The target is a UPF0033 domain-containing protein from Bacteria, a small domain whose family includes the sulfur carrier TusA. The sequence used here may be one domain of the full protein.

Target sequence: MAKTQDTAALSIRQVKAFLDITDVTCPLTFVKAQAALEELEAGQVLEIRLSEGEPIQNVPHSLKDEGHKILEASLNKDGTFTLFVAKNGL

The binding site is centred on the target helix that begins around P27. Along it, L28, F30, V31 and A35 offer a mostly greasy surface, while K32, Q34 and E38 add polar and charged points. Just before this helix, T25 and C26 sit in a loop. On a second helix, N58, S62, D65 and E66 form a polar edge with a strong negative charge at one end.

The binder is a minibinder of 92 residues, folded as a bundle of helices.

Starting design: SPEEIVEAFLQEINEEIESYRLDEAPPFEQLRLFARLKRDMRRIFERYVREIRRAGGADAPALIRKLRRLLEGFERYLERQVMRAIEEALLQ

Computed backbone of the complex, before any changes:
Amino acid sequence: MAKTQDTAALSIRQVKAFLDITDVTCPLTFVKAQAALEELEAGQVLEIRLSEGEPIQNVPHSLKDEGHKILEASLNKDGTFTLFVAKNGL
Amino acid sequence: SPEEIVEAFLQEINEEIESYRLDEAPPFEQLRLFARLKRDMRRIFERYVREIRRAGGADAPALIRKLRRLLEGFERYLERQVMRAIEEALLQ
Repeated sequence: MAKTQDTAALSIRQVKAFLDITDVTCPLTFVKAQAALEELEAGQVLEIRLSEGEPIQNVPHSLKDEGHKILEASLNKDGTFTLFVAKNGL
Repeated sequence: SPEEIVEAFLQEINEEIESYRLDEAPPFEQLRLFARLKRDMRRIFERYVREIRRAGGADAPALIRKLRRLLEGFERYLERQVMRAIEEALLQ
């Protein structure tokens, strides 16, 4: 596995898809994220941009409940968040 | 197009969910409302299935499977929301 210091750079290079869901609210945020993850193979990474508030509070938890792994979460300058999510091999 | 059908389905389900105002109800009422909402969402899904089958495209089975998985995602998310509300009330 890559070293932890390289995780963010590796995640960016290994990102298979990007999803911006800042224009919707839950539960649609989760459903769109899950649909995007279903298009991936196990271990592939989805980059998600999502809003502060309910989305950042609920979407990561719901994706973990589905068996996916949150690799990284960061705050963007405009107040939105970026998640890197690895698809579980279920 | 399949993409337009998916987006229309998502929007219609989301509007049905919003009409119930589930999170504004007391926890045990949320459970009853969720059961009713689930039935209504499944009726919407079944209408889309009928229309997709009537159109008869080669991609119909895959599209139906995608819509079913989307429906199940809505159901799981809402169920977890309702269960959390009940659990919180029981900790009182």

In the starting model, helices 1 and 3 of the binder made the contacts. On helix 1, L10, N14 and I17 lay against L28 and P27 of the target, and E7 formed a salt bridge with K32. On helix 3, F74 and Y77 covered much of the greasy surface, with L70 against V31. Around them ran a line of basic residues: K66 paired with E39, R69 with E38, R76 with E66, and R80 with both D65 and E66.

All the structures and outcomes below are computed predictions, not laboratory measurements. Each trial is compared with the working design, meaning the best one found up to that point.

## Trial 1: E7K + R80D

E7K + R80D scored far below the working design, which stayed unchanged. Both mutations reversed a charge. E7, on helix 1, had paired with the target's K32, and R80, on helix 3, had paired with D65 and E66. The model gave no reliable placement for the new side chains, so their contacts can't be read. The likely reason is repulsion: K7 would bring a positive charge towards K32, and D80 a negative one towards two acids. Because the mutations came together, their shares of the loss can't be separated.

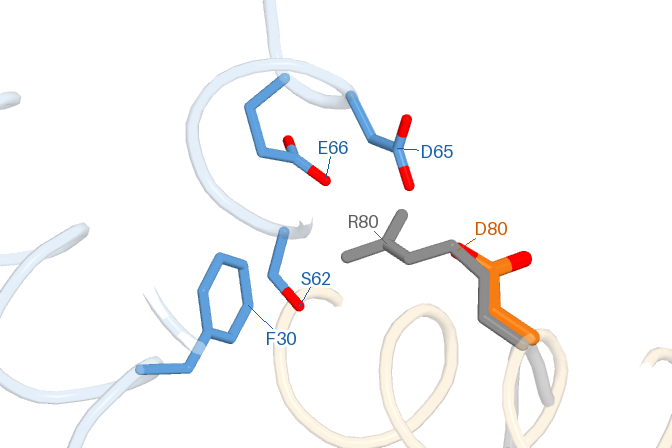
Close-up of R80D laid onto the earlier design's pose, with the old side chain in gray, the new one in orange, and target residues F30, S62, D65 and E66 in blue. Throughout, dashed lines are the polar contacts of just the one model drawn; the description keeps to bonds found in a majority of the models.

## Trial 2: R76Q

With R76Q, predicted affinity was lower than for the working design, and the mutation was not kept. R76 sits on helix 3, where its positive charge formed a salt bridge with the target's E66. Glutamine is polar but uncharged, so it can't form that salt bridge. This probably accounts for the loss, although the predicted pose was too uncertain to show what Q76 did instead.

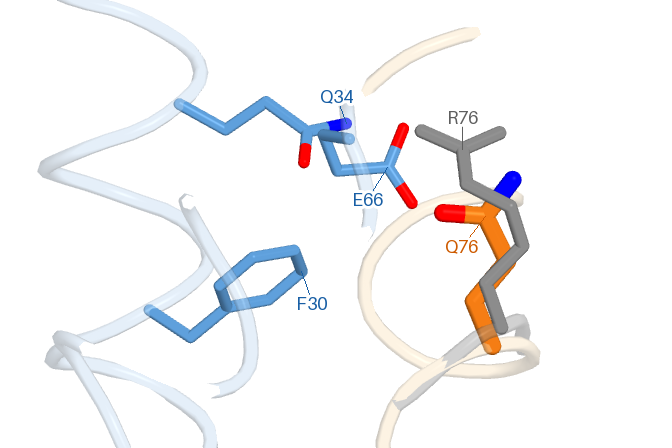
Close-up of R76Q, with target residues F30, Q34 and E66.

## Trial 3: K66R

K66R scored about level with the working design, so K66 stayed. This position is on helix 3, where the lysine had formed a salt bridge with E39 of the target. Arginine carries the same charge, yet R66 held no lasting contact with the target, and R80 also lost its salt bridge with D65. Since the score hardly moved, the link to E39 was probably worth little in the prediction.

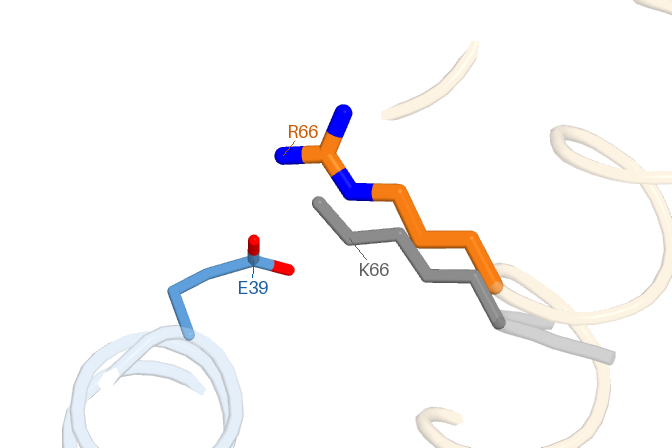
Close-up of K66R, with target residue E39.

## Trial 4: G73L

G73L scored far above the working design and was carried forward. Position 73 is on helix 3, facing the middle of the target's main helix. Glycine has no side chain, and it had only slight contact with F30 and V31. The new leucine lay against V31, Q34 and A35. A likely reason for the large gain is that a greasy side chain now covered a greasy patch that had been left open. There were small costs elsewhere, as L70 lost its contact with V31 and Y77 its contact with S62, but the prediction strongly favored the exchange.

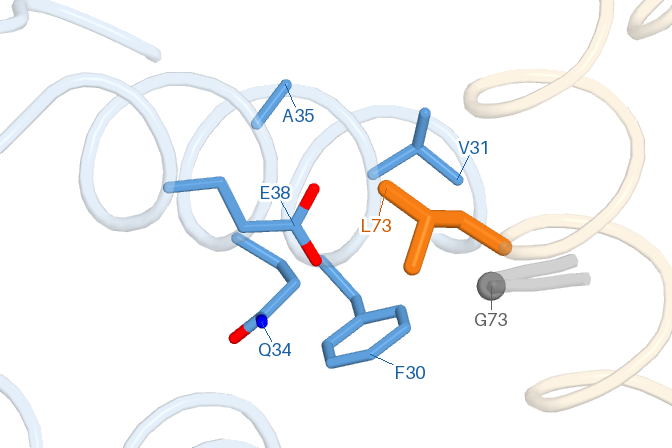
Close-up of G73L, with target residues F30, V31, Q34, A35 and E38.

## Trial 5: L73G + R76H

Predicted affinity was far lower with L73G + R76H, and the working design kept L73 and R76. The first mutation put back the original glycine, removing the side chain that covered V31, Q34 and A35. The second replaced the arginine that packed against E66 and formed a salt bridge with it. Trial 4 had already shown that glycine in place of leucine costs a great deal on its own, so L73G probably explains much of the drop. What R76H added is unclear, and the pose was too uncertain to help.

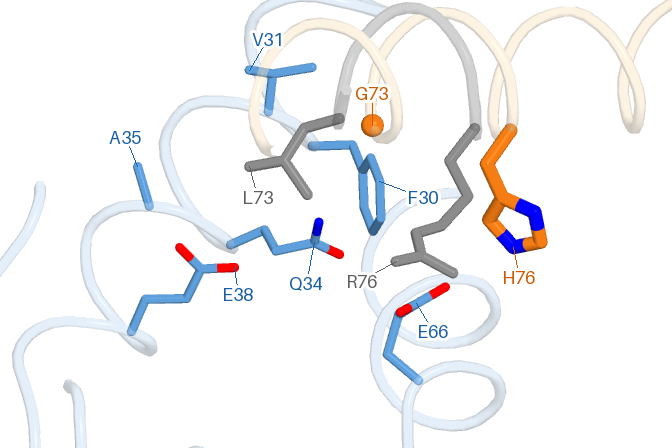
Close-up of L73G and R76H, with target residues F30, V31, Q34, A35, E38 and E66.

## Trial 6: L73R

L73R scored far below the working design and was dropped. This single mutation swapped the leucine over V31, Q34 and A35 for a long, positively charged side chain. No dependable pose came out of the model, so R73 can't be assigned any contacts. The probable reason is that a charged group is a poor match for the greasy surface formed by V31 and A35.

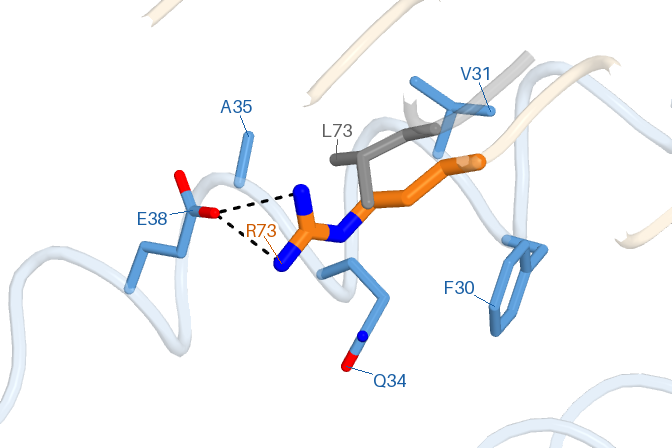
Close-up of L73R, with target residues F30, V31, Q34, A35 and E38.

## Trial 7: R76Y + R80N

R76Y + R80N gave a lower predicted affinity than the working design, so both arginines stayed. Y76 was not idle: it lay against F30 and E66 and formed an H-bond to E66. N80, however, had no stable contact with the target, where R80 had formed a salt bridge with E66. R69 also lost its packing against E38. The pair removed two positive charges facing an acidic edge, and the tyrosine's new contacts apparently did not make up for that. The trial can't say which mutation cost more.

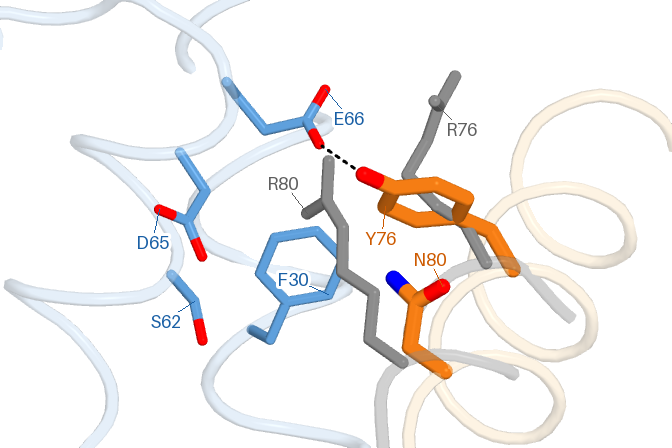
Close-up of R76Y and R80N, with target residues F30, S62, D65 and E66.

## Trial 8: E7D

E7D made almost no difference to the score, and E7 was retained. Aspartate has the same negative charge as glutamate but a shorter side chain. In the model, D7 no longer kept a steady contact with K32, probably because of that lost length. The salt bridge from position 7 therefore seems to add little to the predicted affinity, even though it appears in the working design.

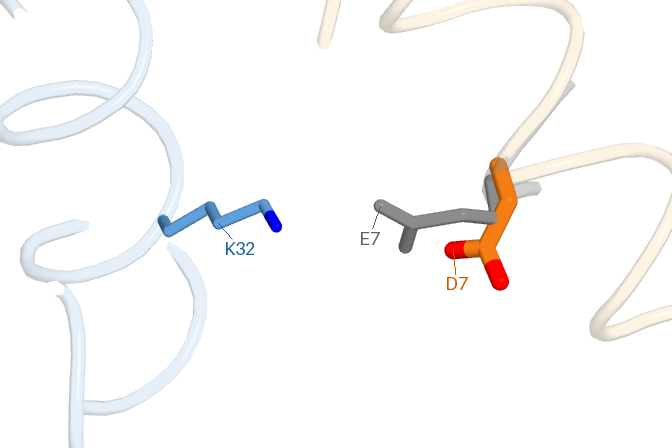
Close-up of E7D, with target residue K32.

## Trial 9: L73H + R76K

L73H + R76K scored far below the working design and went no further. K76 kept what R76 had, both the packing against E66 and the salt bridge with it. H73 still touched V31 and Q34 and gained an H-bond to E38, but it lost A35. Suspicion therefore falls on position 73, where a polar ring replaced a greasy side chain. That remains an inference, since R76K was not tried alone.

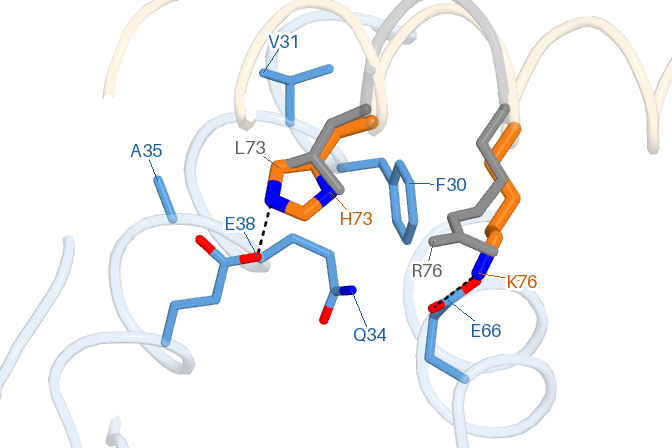
Close-up of L73H and R76K, with target residues F30, V31, Q34, A35, E38 and E66.

## Trial 10: R80K

R80K left the score about where it was, and the working design kept R80. Lysine formed salt bridges with both D65 and E66, whereas the arginine had paired with E66 alone. The shared positive charge probably explains the similar scores. The extra salt bridge brought no visible gain.

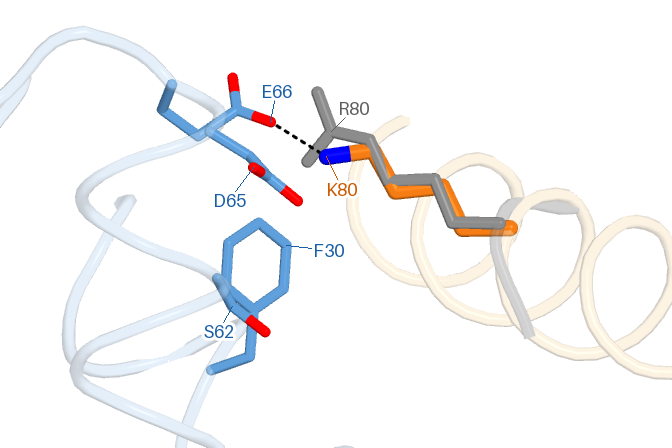
Close-up of R80K, with target residues F30, S62, D65 and E66.

## Trial 11: Y77P

Y77P scored far below the working design and was rejected. Y77, on helix 3, had lain against C26, P27 and F30, at the point where the target's loop meets its main helix. P77 touched only F30. I17 on helix 1 gained a contact with P27, but this did not rescue the score. Proline is a poor fit within a helix, so the mutation may have disturbed helix 3 as well as removing the aromatic ring.

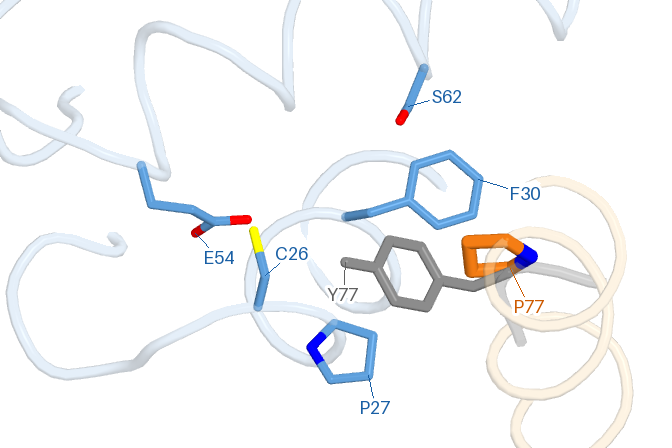
Close-up of Y77P, with target residues C26, P27, F30, E54 and S62.

## Trial 12: L10F

Predicted affinity fell by a large margin with L10F, and L10 stayed in place. On helix 1, the leucine had packed against L28 and K32. The phenylalanine kept both contacts and added V31, so the contact list would suggest an improvement. It does not explain the result. Phenylalanine is bulkier than leucine and may fit badly here, but the model's contacts don't show that directly.

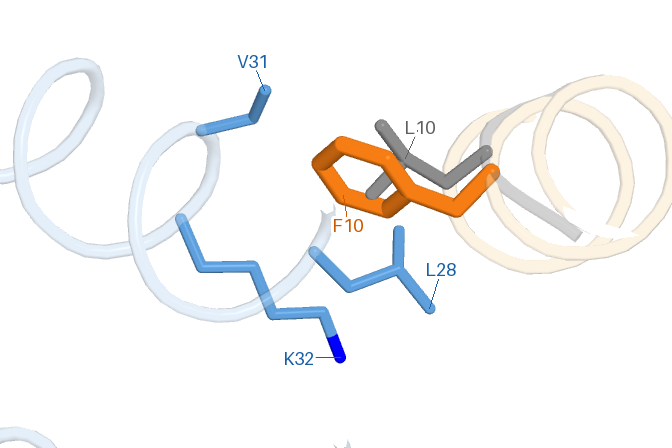
Close-up of L10F, with target residues L28, V31 and K32.

## Trial 13: N14Q + E18Q

N14Q + E18Q scored above the working design, and both mutations were carried forward. Both positions are on helix 1, near the loop that leads into the target's main helix. N14 had only packed against L28. Q14 kept that contact and added H-bonds to the backbone of T25, C26 and L28, as well as one to T25 itself. E18 had no steady contact with the target, while Q18 formed an H-bond to T25. I17, between them, also came to rest against P27. Glutamine's amide can both give and accept H-bonds, which probably suits this polar stretch of loop. The two mutations were never separated, so the credit belongs to the pair.

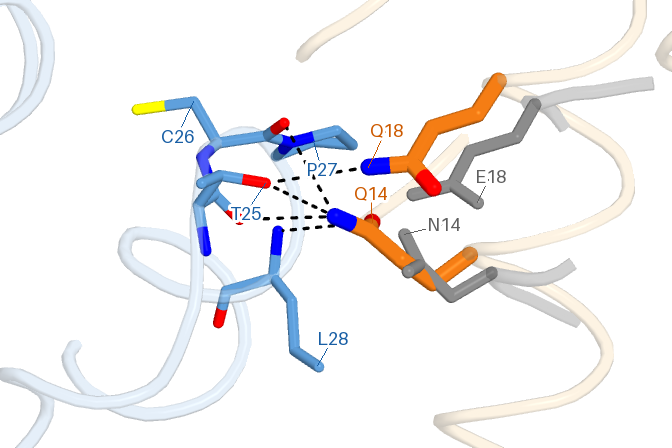
Close-up of N14Q and E18Q, with target residues T25, C26, P27 and L28.

## Trial 14: I5T + E16L

I5T + E16L scored much the same as the working design, and neither was adopted. Both residues are on helix 1, but neither had a steady contact with the target before or after the change. That probably explains the flat result. It also shows that making a side chain greasier, as E16L did, brings no predicted benefit where it does not reach the target.

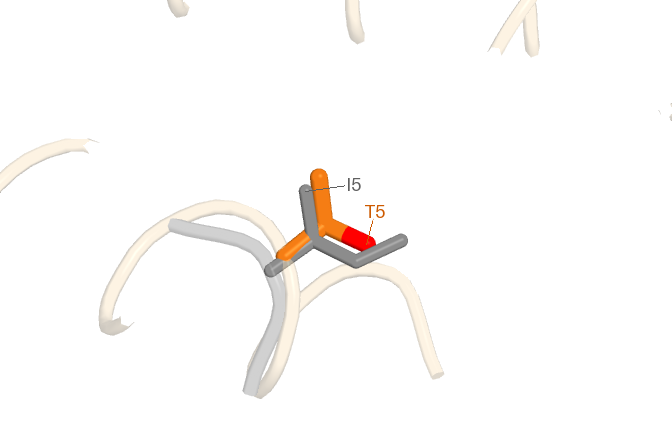
Close-up of I5T, with no target residue close enough to be drawn.

## Trial 15: R43A

R43A produced no real change in score, so R43 remained. It lies on helix 2, away from the target, and neither the arginine nor the alanine touched the site. In this model Q18 lost its H-bond to T25, yet the score held. That H-bond may therefore matter less than the contact list suggests.

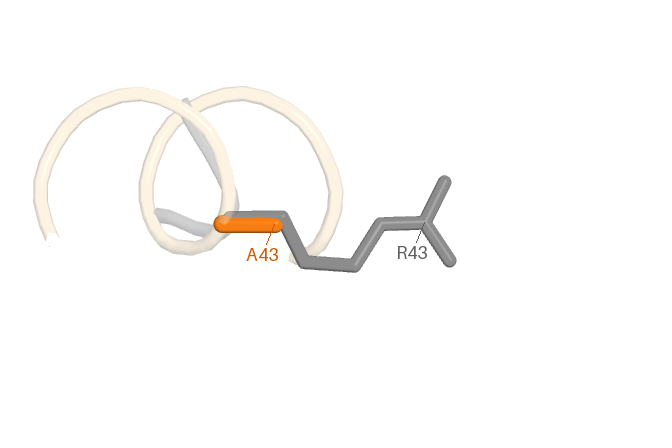
Close-up of R43A, with no target residue close enough to be drawn.

## Trial 16: I86V

The score barely moved with I86V, and the working design kept I86. The residue sits towards the end of helix 3, beyond the part that meets the target, and had no steady contact in either form. Valine is only slightly smaller than isoleucine and just as greasy, so little change would be expected. R80 lost its packing against D65, without any clear effect.

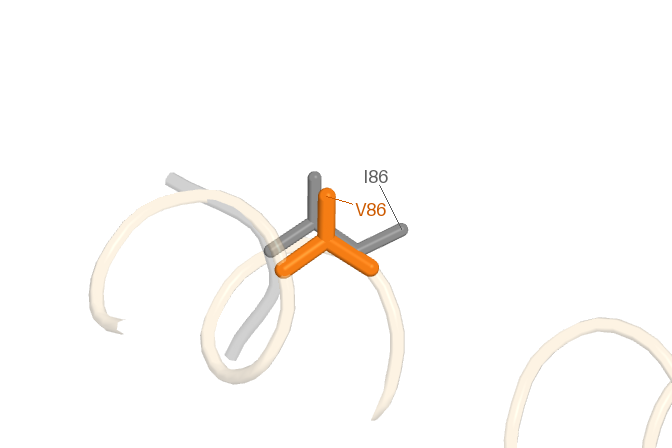
Close-up of I86V, with no target residue close enough to be drawn.

## Trial 17: E29A + K66H

E29A + K66H came out about even with the working design, and neither mutation was taken up. E29, on helix 2, had no steady contact with the target, and A29 had none either. K66 had paired with E39 in the starting design, but by this stage it no longer touched the target steadily, and H66 did not restore a contact. With nothing at the interface gained or lost, a level score is unsurprising.

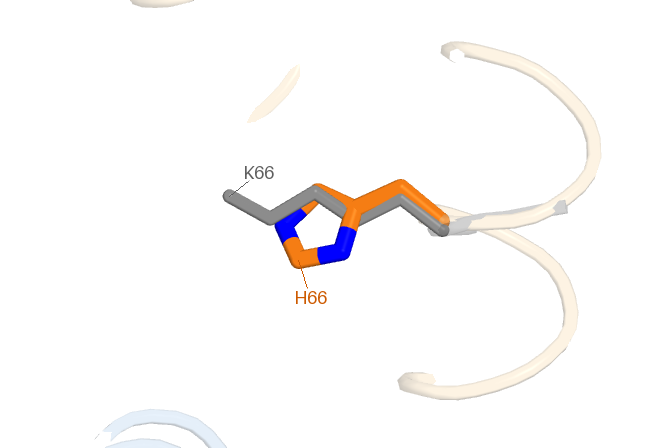
Close-up of K66H, with no target residue close enough to be drawn.

## The final design

The best design overall was the one reached in trial 13. It differs from the start by G73L, N14Q and E18Q, and its predicted affinity is far higher.

Final design: SPEEIVEAFLQEIQEEIQSYRLDEAPPFEQLRLFARLKRDMRRIFERYVREIRRAGGADAPALIRKLRRLLELFERYLERQVMRAIEEALLQ

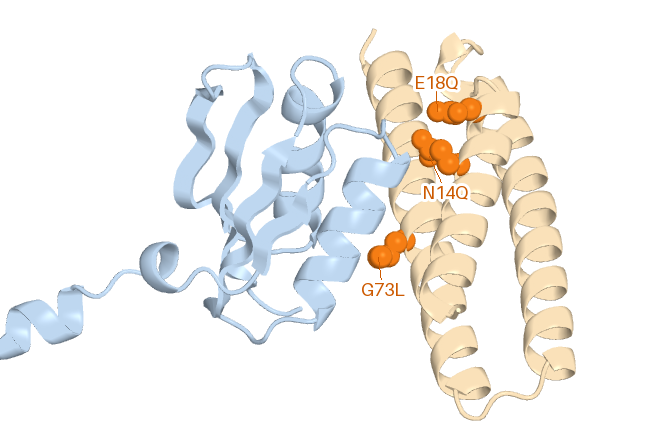
The whole final complex, with the target in pale blue, the binder in pale orange, and the side chains that differ from the start as orange spheres.

## What this target wants from a binder

The predictions favor a greasy centre on helix 3. Position 73 is the clearest case: leucine, over V31, Q34 and A35, did far better than glycine or arginine, and the pair containing histidine also did badly. A medium-sized greasy side chain is the choice to keep there. Y77 and F74 cover the neighboring surface around P27 and F30. Proline at 77 was very costly, though no other aromatic residue was tried there, and F74 was never tested.

On helix 1, position 10 favors leucine over phenylalanine, a reminder that more contacts don't guarantee a better score. Near T25 and C26, the predictions favor glutamine at 14 and 18 as a pair, with side chains that can form H-bonds to the loop.

Facing D65 and E66, the binder should carry positive charge. At 80, arginine and lysine scored alike. At 76, arginine beat glutamine, while lysine kept the same contacts but was tested only alongside a harmful partner. Acidic side chains are best avoided here, although the one tested, R80D, came together with E7K.

Other positions leave more freedom. The salt bridges from E7 to K32 and from K66 to E39 could be lost with little predicted cost, and changes away from the interface hardly mattered. For this target, the predictions favor filling the greasy centre first, then matching the polar loop and the acidic edge around it.